# A helical minibinder against a bdelloid AB hydrolase-1 protein

The starting design is a 69-residue minibinder that lays its first helix across the target, with its second helix adding support. The target is an AB hydrolase-1 domain-containing protein from Bdelloidea, possibly just one domain of it.

Target sequence: MISFYSLPPILFLHGLSLGVNTYISFIRRLTSLDRTIILLDIPSVSMRLHTEVLSMSSILSSIEQLLISLNEQYITSISHSYGTLIQSCIVKQLPHRVRDQPMIFIDPVCFLIFDSRYINNFVYRQPSTPNQLLLHTSCTKDLYSIYAIERHLCWYECNLWVEDIKQSRIRIHVFFSENDDIVPVSFIEGYLRKSNIDITIFPQFKHGQFLITPKVQDDIMETLHKLETKPMVDDDIAVHV

Starting design: SKEERLAEIRKFMALLDQDFAEFLKFLADLAAETGDEEKTERLYQEQKRNYDEQMADLRQEYDEVAASN

In silico complex, binder last:
């Protein structure tokens, strides 16, 4: 068994519209680990005012400079909603920082971004339930602003293909909410399962519902632990012998 | 610096080309799996339009930076 003397820091990339306070119960679970926890303070106004290209480059550069200052080579990363776009950019542009590390995506908006259902859900869908209204005022407003101003530049940086996952060699797990009003879960599930990507779907959940559901937060923490303790086995070598 | 910005723009042109190439592979699989020619053609036209617009924007930005002092 190959083991490291310490595990890498955990980067948590939350959705911008809900703010850090909404994520507090999950963040407390992360801080109970004996590890460095990194939270990025990315103001949504700054995201709307930057050119799309410069803004993402700034974020990635800040992450690398932080790792250098911490004398760390790798990160483990967990992301929700908008944060999954940033995490996708890390996988695509910084694969050397995430190789063999757990990468957890929760209610992801970084897969098959070109699907018109995303556009309809963000731009044209009228809220009809309290949860949909909360999503429109809290989550989708910042994403809509990004889409309306510079979205086409953001998408090619942030759309995570299975080939990107393979090349980066991340230990991926994806969590979906079955009744997500934003994410076309069944369509993305079909795409990911063809490539044996590990998926969990929370039955009857809406986008962001994990934030108020302690049992599900515990299940995500157990998945992180499983990914960190999973042995690295090369089946190609075993077959050749 | 000017050279750093130009190199960054070239990097994003390459990412855009890679993204569109992966999209075309996905689209071919989708067409084979579903046989839905109308949806396949609509997706292609939407993404081709996005690609052409994004590449034109990157080329214009490249030219503006290259011409600047």
């Amino acid at each position: 068994m190959i083991s490291f003397y310490s595990l890498p820091p955990i980067l948590f990339l939350h959705g911008l519209s809900l703010g850090v306070n909404t994520y507090i119960s999950f963040i407390r679970r992360l801080t109970s680990l004996d590890r460095t926890i990194i939270l990025l303070d990315i103001p949504s106004v700054s995201m709307r005012l930057h050119t799309e290209v410069l803004s993402m480059s700034s974020i990635l550069s800040s992450i690398e400079q932080l790792l250098i200052s911490l004398n760390e080579q790798y990160i483990t990363s967990i992301s929700h909603s908008y944060g999954t776009l940033i995490q996708s950019c890390i996988v695509k542009q910084l694969p050397h920082r995430v190789r063999d590390q757990p990468m957890i995506f929760i209610d992801p908006v970084c897969f098959l971004i070109f699907d018109s259902r995303y556009i309809n859900n963000f731009v044209y869908r009228q809220p009809s339930t309290p949860n949909q209204l909360l999503l429109h005022t809290s989550c989708t407003k910042d994403l809509y602003s990004i889409y309306a101003i510079e979205r086409h530049l953001c998408w090619y940086e942030c759309n995570l293909w299975v080939e990107d996952i393979k090349q980066s060699r991340i230990r991926i797990h994806v969590f979906f909410s079955e009744n997500d009003d934003i994410v076309p879960v069944s369509f993305i599930e079909g795409y990911l399962r063809k490539s044996n990507i590990d998926i969990t779907i929370f039955p009857q959940f809406k986008h962001g519902q994990f934030l108020i559901t302690p049992k599900v937060q515990d299940d995500i923490m157990e998945t992180l632990h499983k990914l960190e303790t999973k042995p690295m086995v090369d089946d190609d070598i075993a077959v050749h012998v | 610096s000017k050279e750093e910005r130009l190199a960054e723009i070239r990097k994003f042109m390459a990412l855009l080309d890679q993204d569109f190439a992966e999209f075309l592979k996905f689209l071919a699989d989708l067409a084979a799996e579903t046989g839905d020619e109308e949806k396949t053609e609509r997706l292609y036209q939407e993404q081709k339009r996005n690609y052409d617009e994004q590449m034109a924007d990157l080329r214009q930005e490249y030219d503006e930076v290259a011409a600047s002092n």

Binder F12, L15, L16 and Q54 gather around target Y156, while binder E8 hydrogen bonds to target S57. Midway along helix 1, D19 hydrogen bonds to target W161. Binder F23 and F26 cover target F114 and W161, with F26 also reaching target L112, F187 and Y191. Farther along, binder E33 forms a salt bridge with target K194.

All structures and outcomes here are computed, not measured. Each round changes the baseline, meaning the best design so far.

## The contact face of helix 1

Round 1 combines E8I, F26Y and L58I. The predicted binding verdict: much worse. E8I removes the hydrogen bond to target S57, F26Y adds a hydroxyl in a largely hydrophobic patch, and L58I alters a residue that only grazes target Y156. The variant cannot be placed reliably, so the cause stays open.

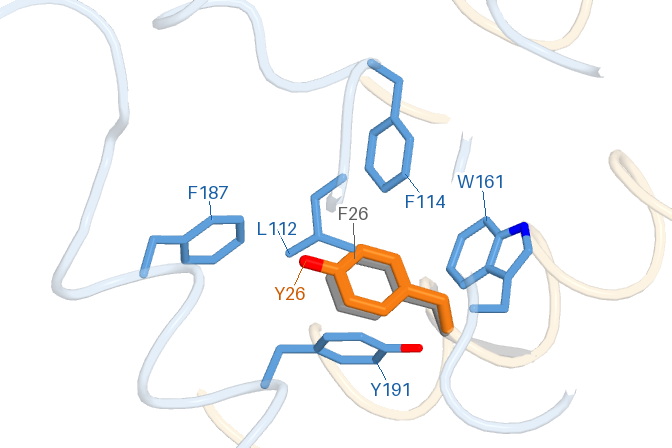
Binder F26Y, laid onto the earlier pose near target L112, F114, W161, F187 and Y191, with the old side chain gray, the new one orange and target residues blue. Dashes in these pictures mark polar contacts in a single prediction; the text goes by what most predictions agree on, which may be fewer bonds.

Round 2 tries L16W, D19S and E22Y. The model reports greatly impaired binding. In the baseline, L16 and D19 rest against target Y156, and D19 and E22 contact target W161. Tryptophan might crowd the site and serine might be too short for the hydrogen bond, but there is no trustworthy pose to check.

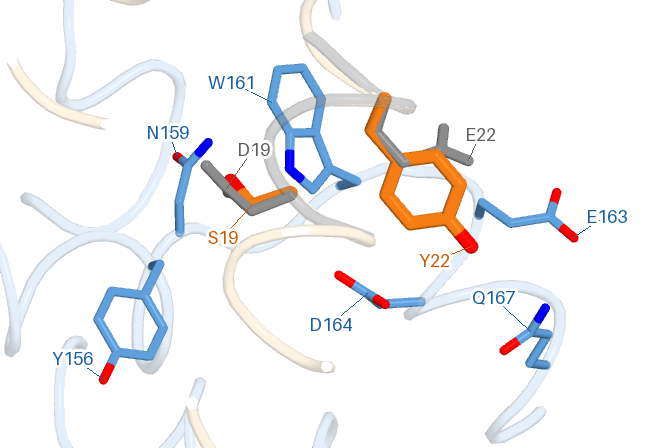
Binder D19S and E22Y, laid onto the earlier pose near target Y156, W161, E163 and Q167.

Round 3 brings E8L, F12W and L16M, a set predicted to fall far below the baseline. Leucine cannot keep E8's hydrogen bond to target S57, and the other changes reshape side chains that sit against target Y156. Again, no dependable binding arrangement emerges.

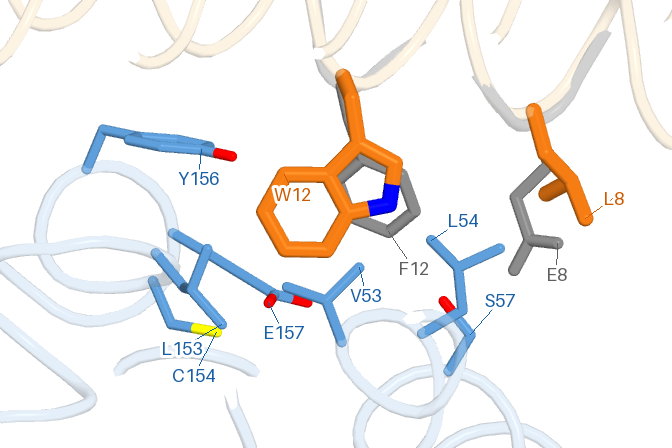
Binder F12W and E8L, with target S57, Y156 and E157.

Round 4 makes E22Y alone, which is predicted to give a much tighter binder. Where glutamate simply leans on target W161, tyrosine contacts both W161 and target E163 and hydrogen bonds to target Q167. Elsewhere, binder K25 gains a salt bridge with target E163, binder L43 meets target F114, and binder K39 no longer sits near the like charge of target R117.

A neutral ring with a polar tip plausibly suits this acidic neighborhood better than a carboxylate. E22Y enters the baseline, and its result suggests that round 2's trouble comes from L16W, D19S or both.

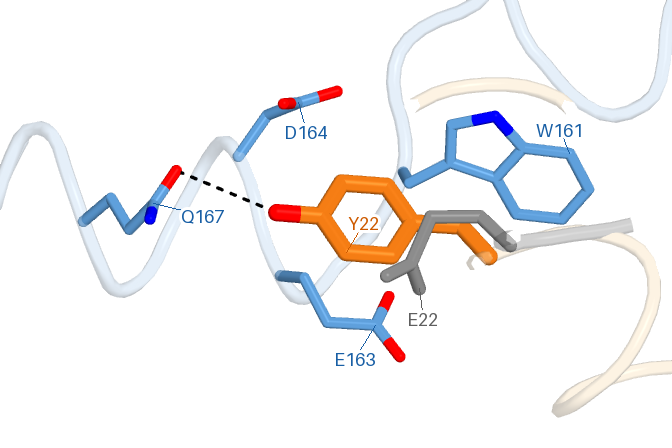
Binder E22Y, with target W161, E163, D164 and Q167.

## Around target W161 and its acidic neighbors

Round 5 is D29E, and the computed verdict is about level. Neither side chain keeps a lasting contact with the target, which probably explains why the extra length matters little. The baseline keeps D29.

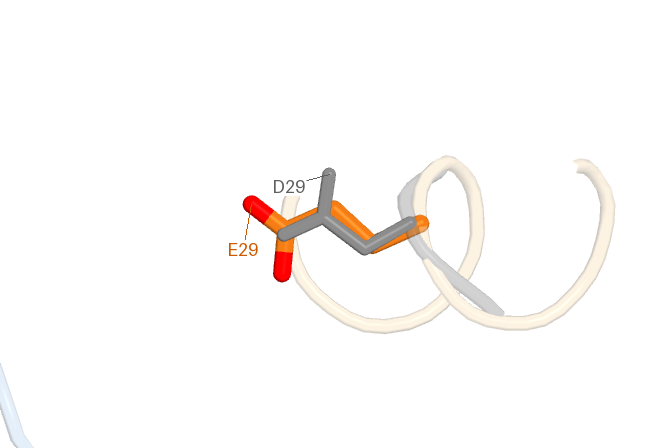
Binder D29E, with no target residue near enough to draw.

Round 6 combines R5E, Y22I and Q54S, and modelled binding is impaired. Position 5 loses its contact with target L54. Isoleucine still touches target W161 and E163 but cannot hydrogen bond to target Q167, and binder K25 loses its salt bridge. Q54, which in this baseline hydrogen bonds to the backbone of target H152, becomes a serine that only brushes target L153 and Y156. A new salt bridge from binder D19 to target K92 apparently does not cover these losses.

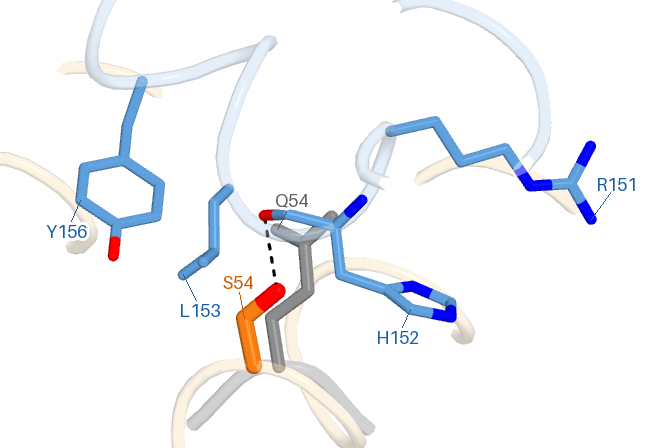
Binder Q54S, with target R151, H152, L153 and Y156.

Round 7 tries K11E, K25Q and F26H, which together are predicted to trail the baseline by a wide margin. K11 only skims target Q93, but K25Q removes the charge paired with target E163, and F26H puts a smaller, more polar ring into the hydrophobic patch. Either loss could matter, though without a credible pose that remains inference.

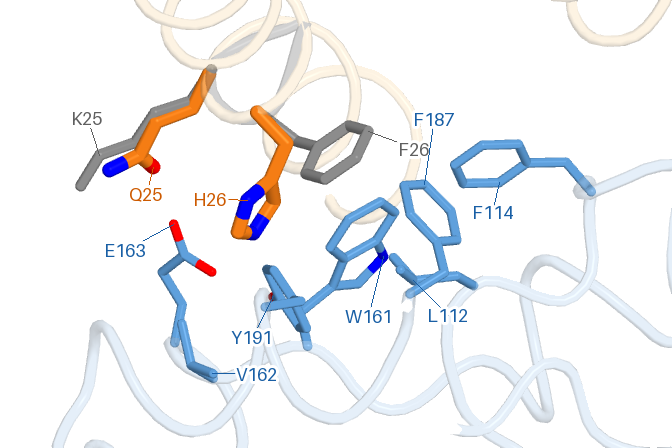
Binder F26H and K25Q, laid onto the earlier pose near target F114, W161, E163, F187 and Y191.

Round 8, D19F, likely makes a looser binder according to the prediction. Phenylalanine spreads over target W155, Y156, N159 and W161, but gives up the hydrogen bond to W161. Contacts also vanish between binder F12 and target E157, binder L15 and target Q93, and binder L43 and target F114. The larger ring seems to buy local packing at the expense of the overall fit.

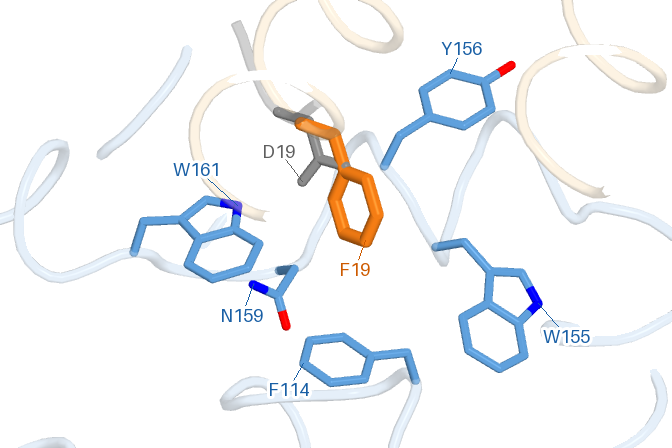
Binder D19F, with target F114, W155, Y156, N159 and W161.

Round 9 is Q18E. The verdict on predicted binding: much worse. Glutamine lightly touches target D164 and Q167, whereas glutamate places a negative charge near D164, and the pose shifts. Since the two side chains have nearly the same shape, repulsion is the likely cause. Even a peripheral residue can be sensitive to charge.

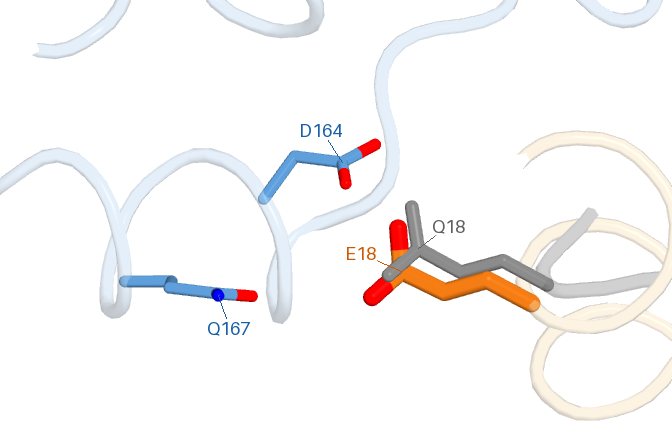
Binder Q18E, with target D164 and Q167.

## Around target Y156 and Q93

Round 10 brings L15I, L58E and E61K, for which the model returns weaker binding. I15 keeps target Q93 but loses target Y156, as does binder F12. Positions 58 and 61 give up faint contacts with target Y156 and H50, respectively. Binder D19 gains the salt bridge to target K92, but thinner packing around Y156 may outweigh it.

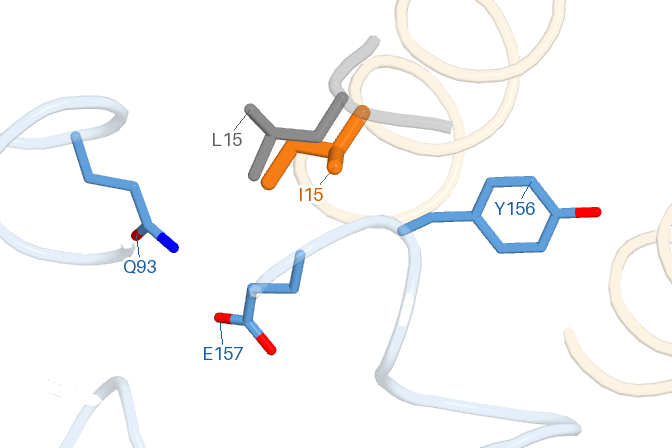
Binder L15I, with target Q93, Y156 and E157.

Round 11 combines E8T, L15I and L16M, and its computed standing is far below the baseline. The shorter threonine loses the hydrogen bond to target S57. M16 stays against target Y156, but binder I15 and F12 both come away from it. Binder Q47 gains a hydrogen bond to target W155, while binder D19 pairs with target K92 but also approaches the like charge of target D164. The cost may be spread across several of these shifts.

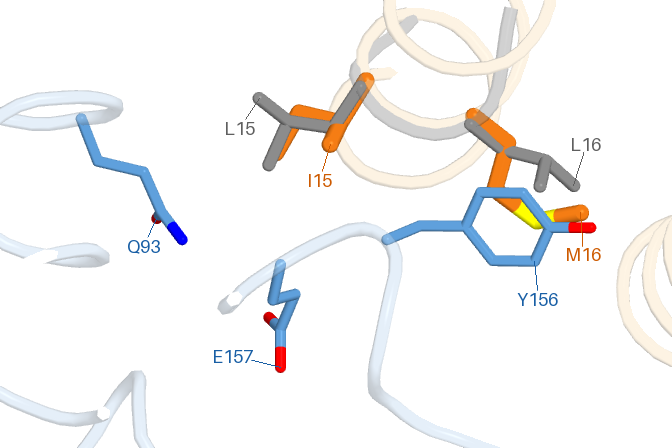
Binder L15I and L16M, with target Q93, Y156 and E157.

Round 12 tries D19N, F23H and Q54M, which are expected to loosen binding greatly. D19N neutralizes the hydrogen-bond partner of target W161, F23H makes the ring against target F114 and W161 more polar, and Q54M removes the amide that bonds to the backbone of target H152. The resulting pose is too uncertain to assign blame.

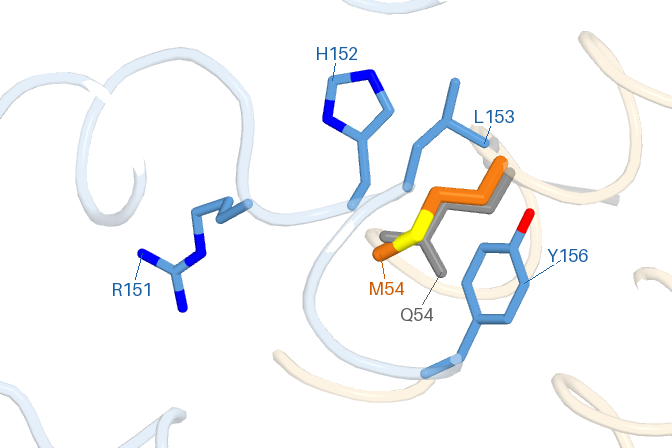
Binder Q54M, laid onto the earlier pose near target R151, H152, L153 and Y156.

Round 13 is K11H, and the predicted verdict is roughly steady. A glancing contact with target Q93 becomes a hydrogen bond. That brings no clear benefit, perhaps because water competes for such bonds at the rim. K11 stays.

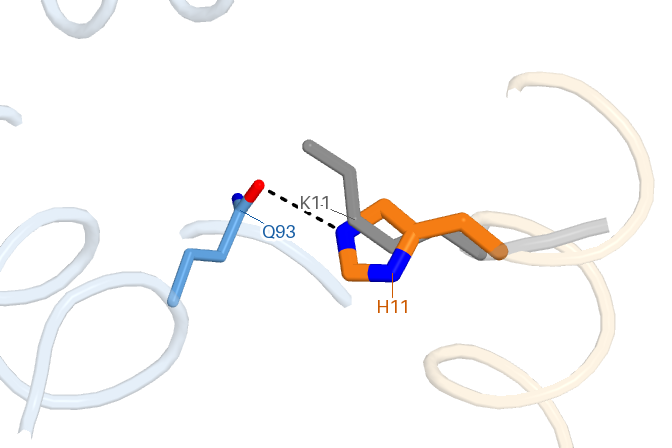
Binder K11H, with target Q93.

Round 14 makes L15I alone, and modelled binding is essentially unaltered. Like leucine, isoleucine sits against both target Q93 and Y156. L15I by itself therefore does not explain rounds 10 and 11, where the accompanying changes, alone or together with it, must matter. The baseline keeps L15.

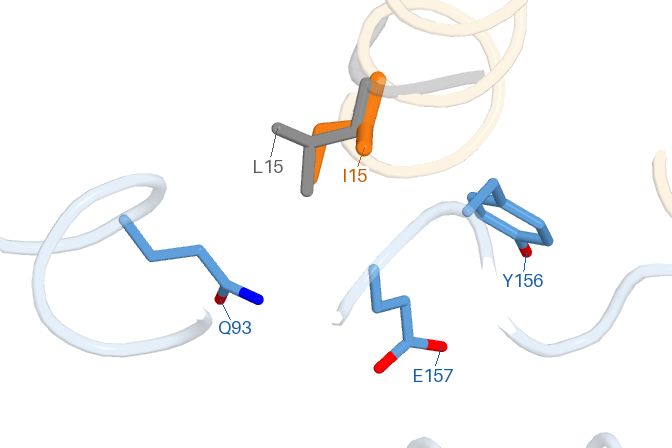
Binder L15I, with target Q93, Y156 and E157.

Round 15 combines F12Y, L30Y and Q54N, a set predicted to outperform the baseline. Y12 keeps its ring against target Y156 and E157 and adds a hydrogen bond to E157, though it drops a contact with target V53. L30 has no stable contact in this baseline, whereas Y30 reaches target F187. N54 trades the backbone hydrogen bond at target H152 for contact with Y156. Each could contribute, but none is tested alone. All three are carried forward.

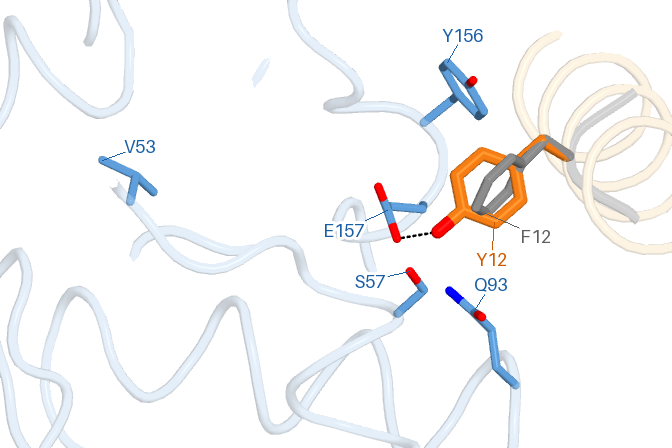
Binder F12Y, with target V53, S57, Q93, Y156 and E157.

## The whole interface

The best design carries F12Y, E22Y, L30Y and Q54N. It is predicted to bind far better than the start, with a confidently modelled interface.

Final design: SKEERLAEIRKYMALLDQDFAYFLKFLADYAAETGDEEKTERLYQEQKRNYDENMADLRQEYDEVAASN

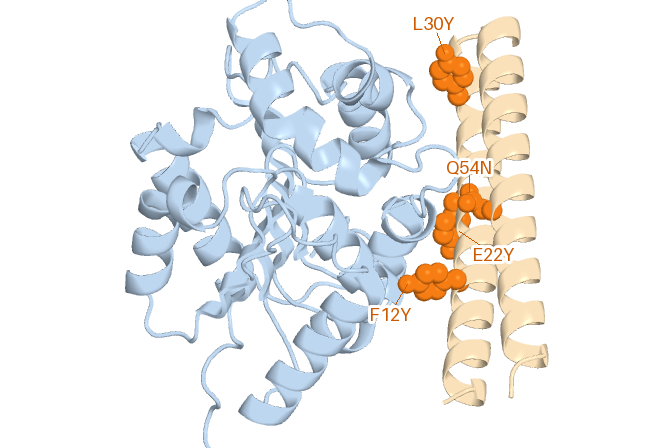
The final complex, with the target pale blue, the binder pale orange and side chains that differ from the start as orange spheres.

The predictions favor a hydrophobic helix face with well-placed polar groups. Binder Y12, L15, L16 and N54 surround target Y156, with isoleucine tolerated at 15. Binder F23 and F26 cover the patch around target F114 and W161, supported by L43 and Q47, while Y30 extends to target F187. The clearest single preference is tyrosine at binder position 22, which both packs against target W161 and hydrogen bonds to target Q167. The favored design also keeps hydrogen-bond acceptors at binder E8 and D19, and salt bridges from binder K25 and E33 to target E163 and K194.

The predictions argue against negative charge at binder positions 18 and 22, beside the target's acidic stretch, and against a bulky ring at 19. Replacing binder E8 or putting more polar rings at 23 or 26 also looks risky, although those changes appear only in combination with others.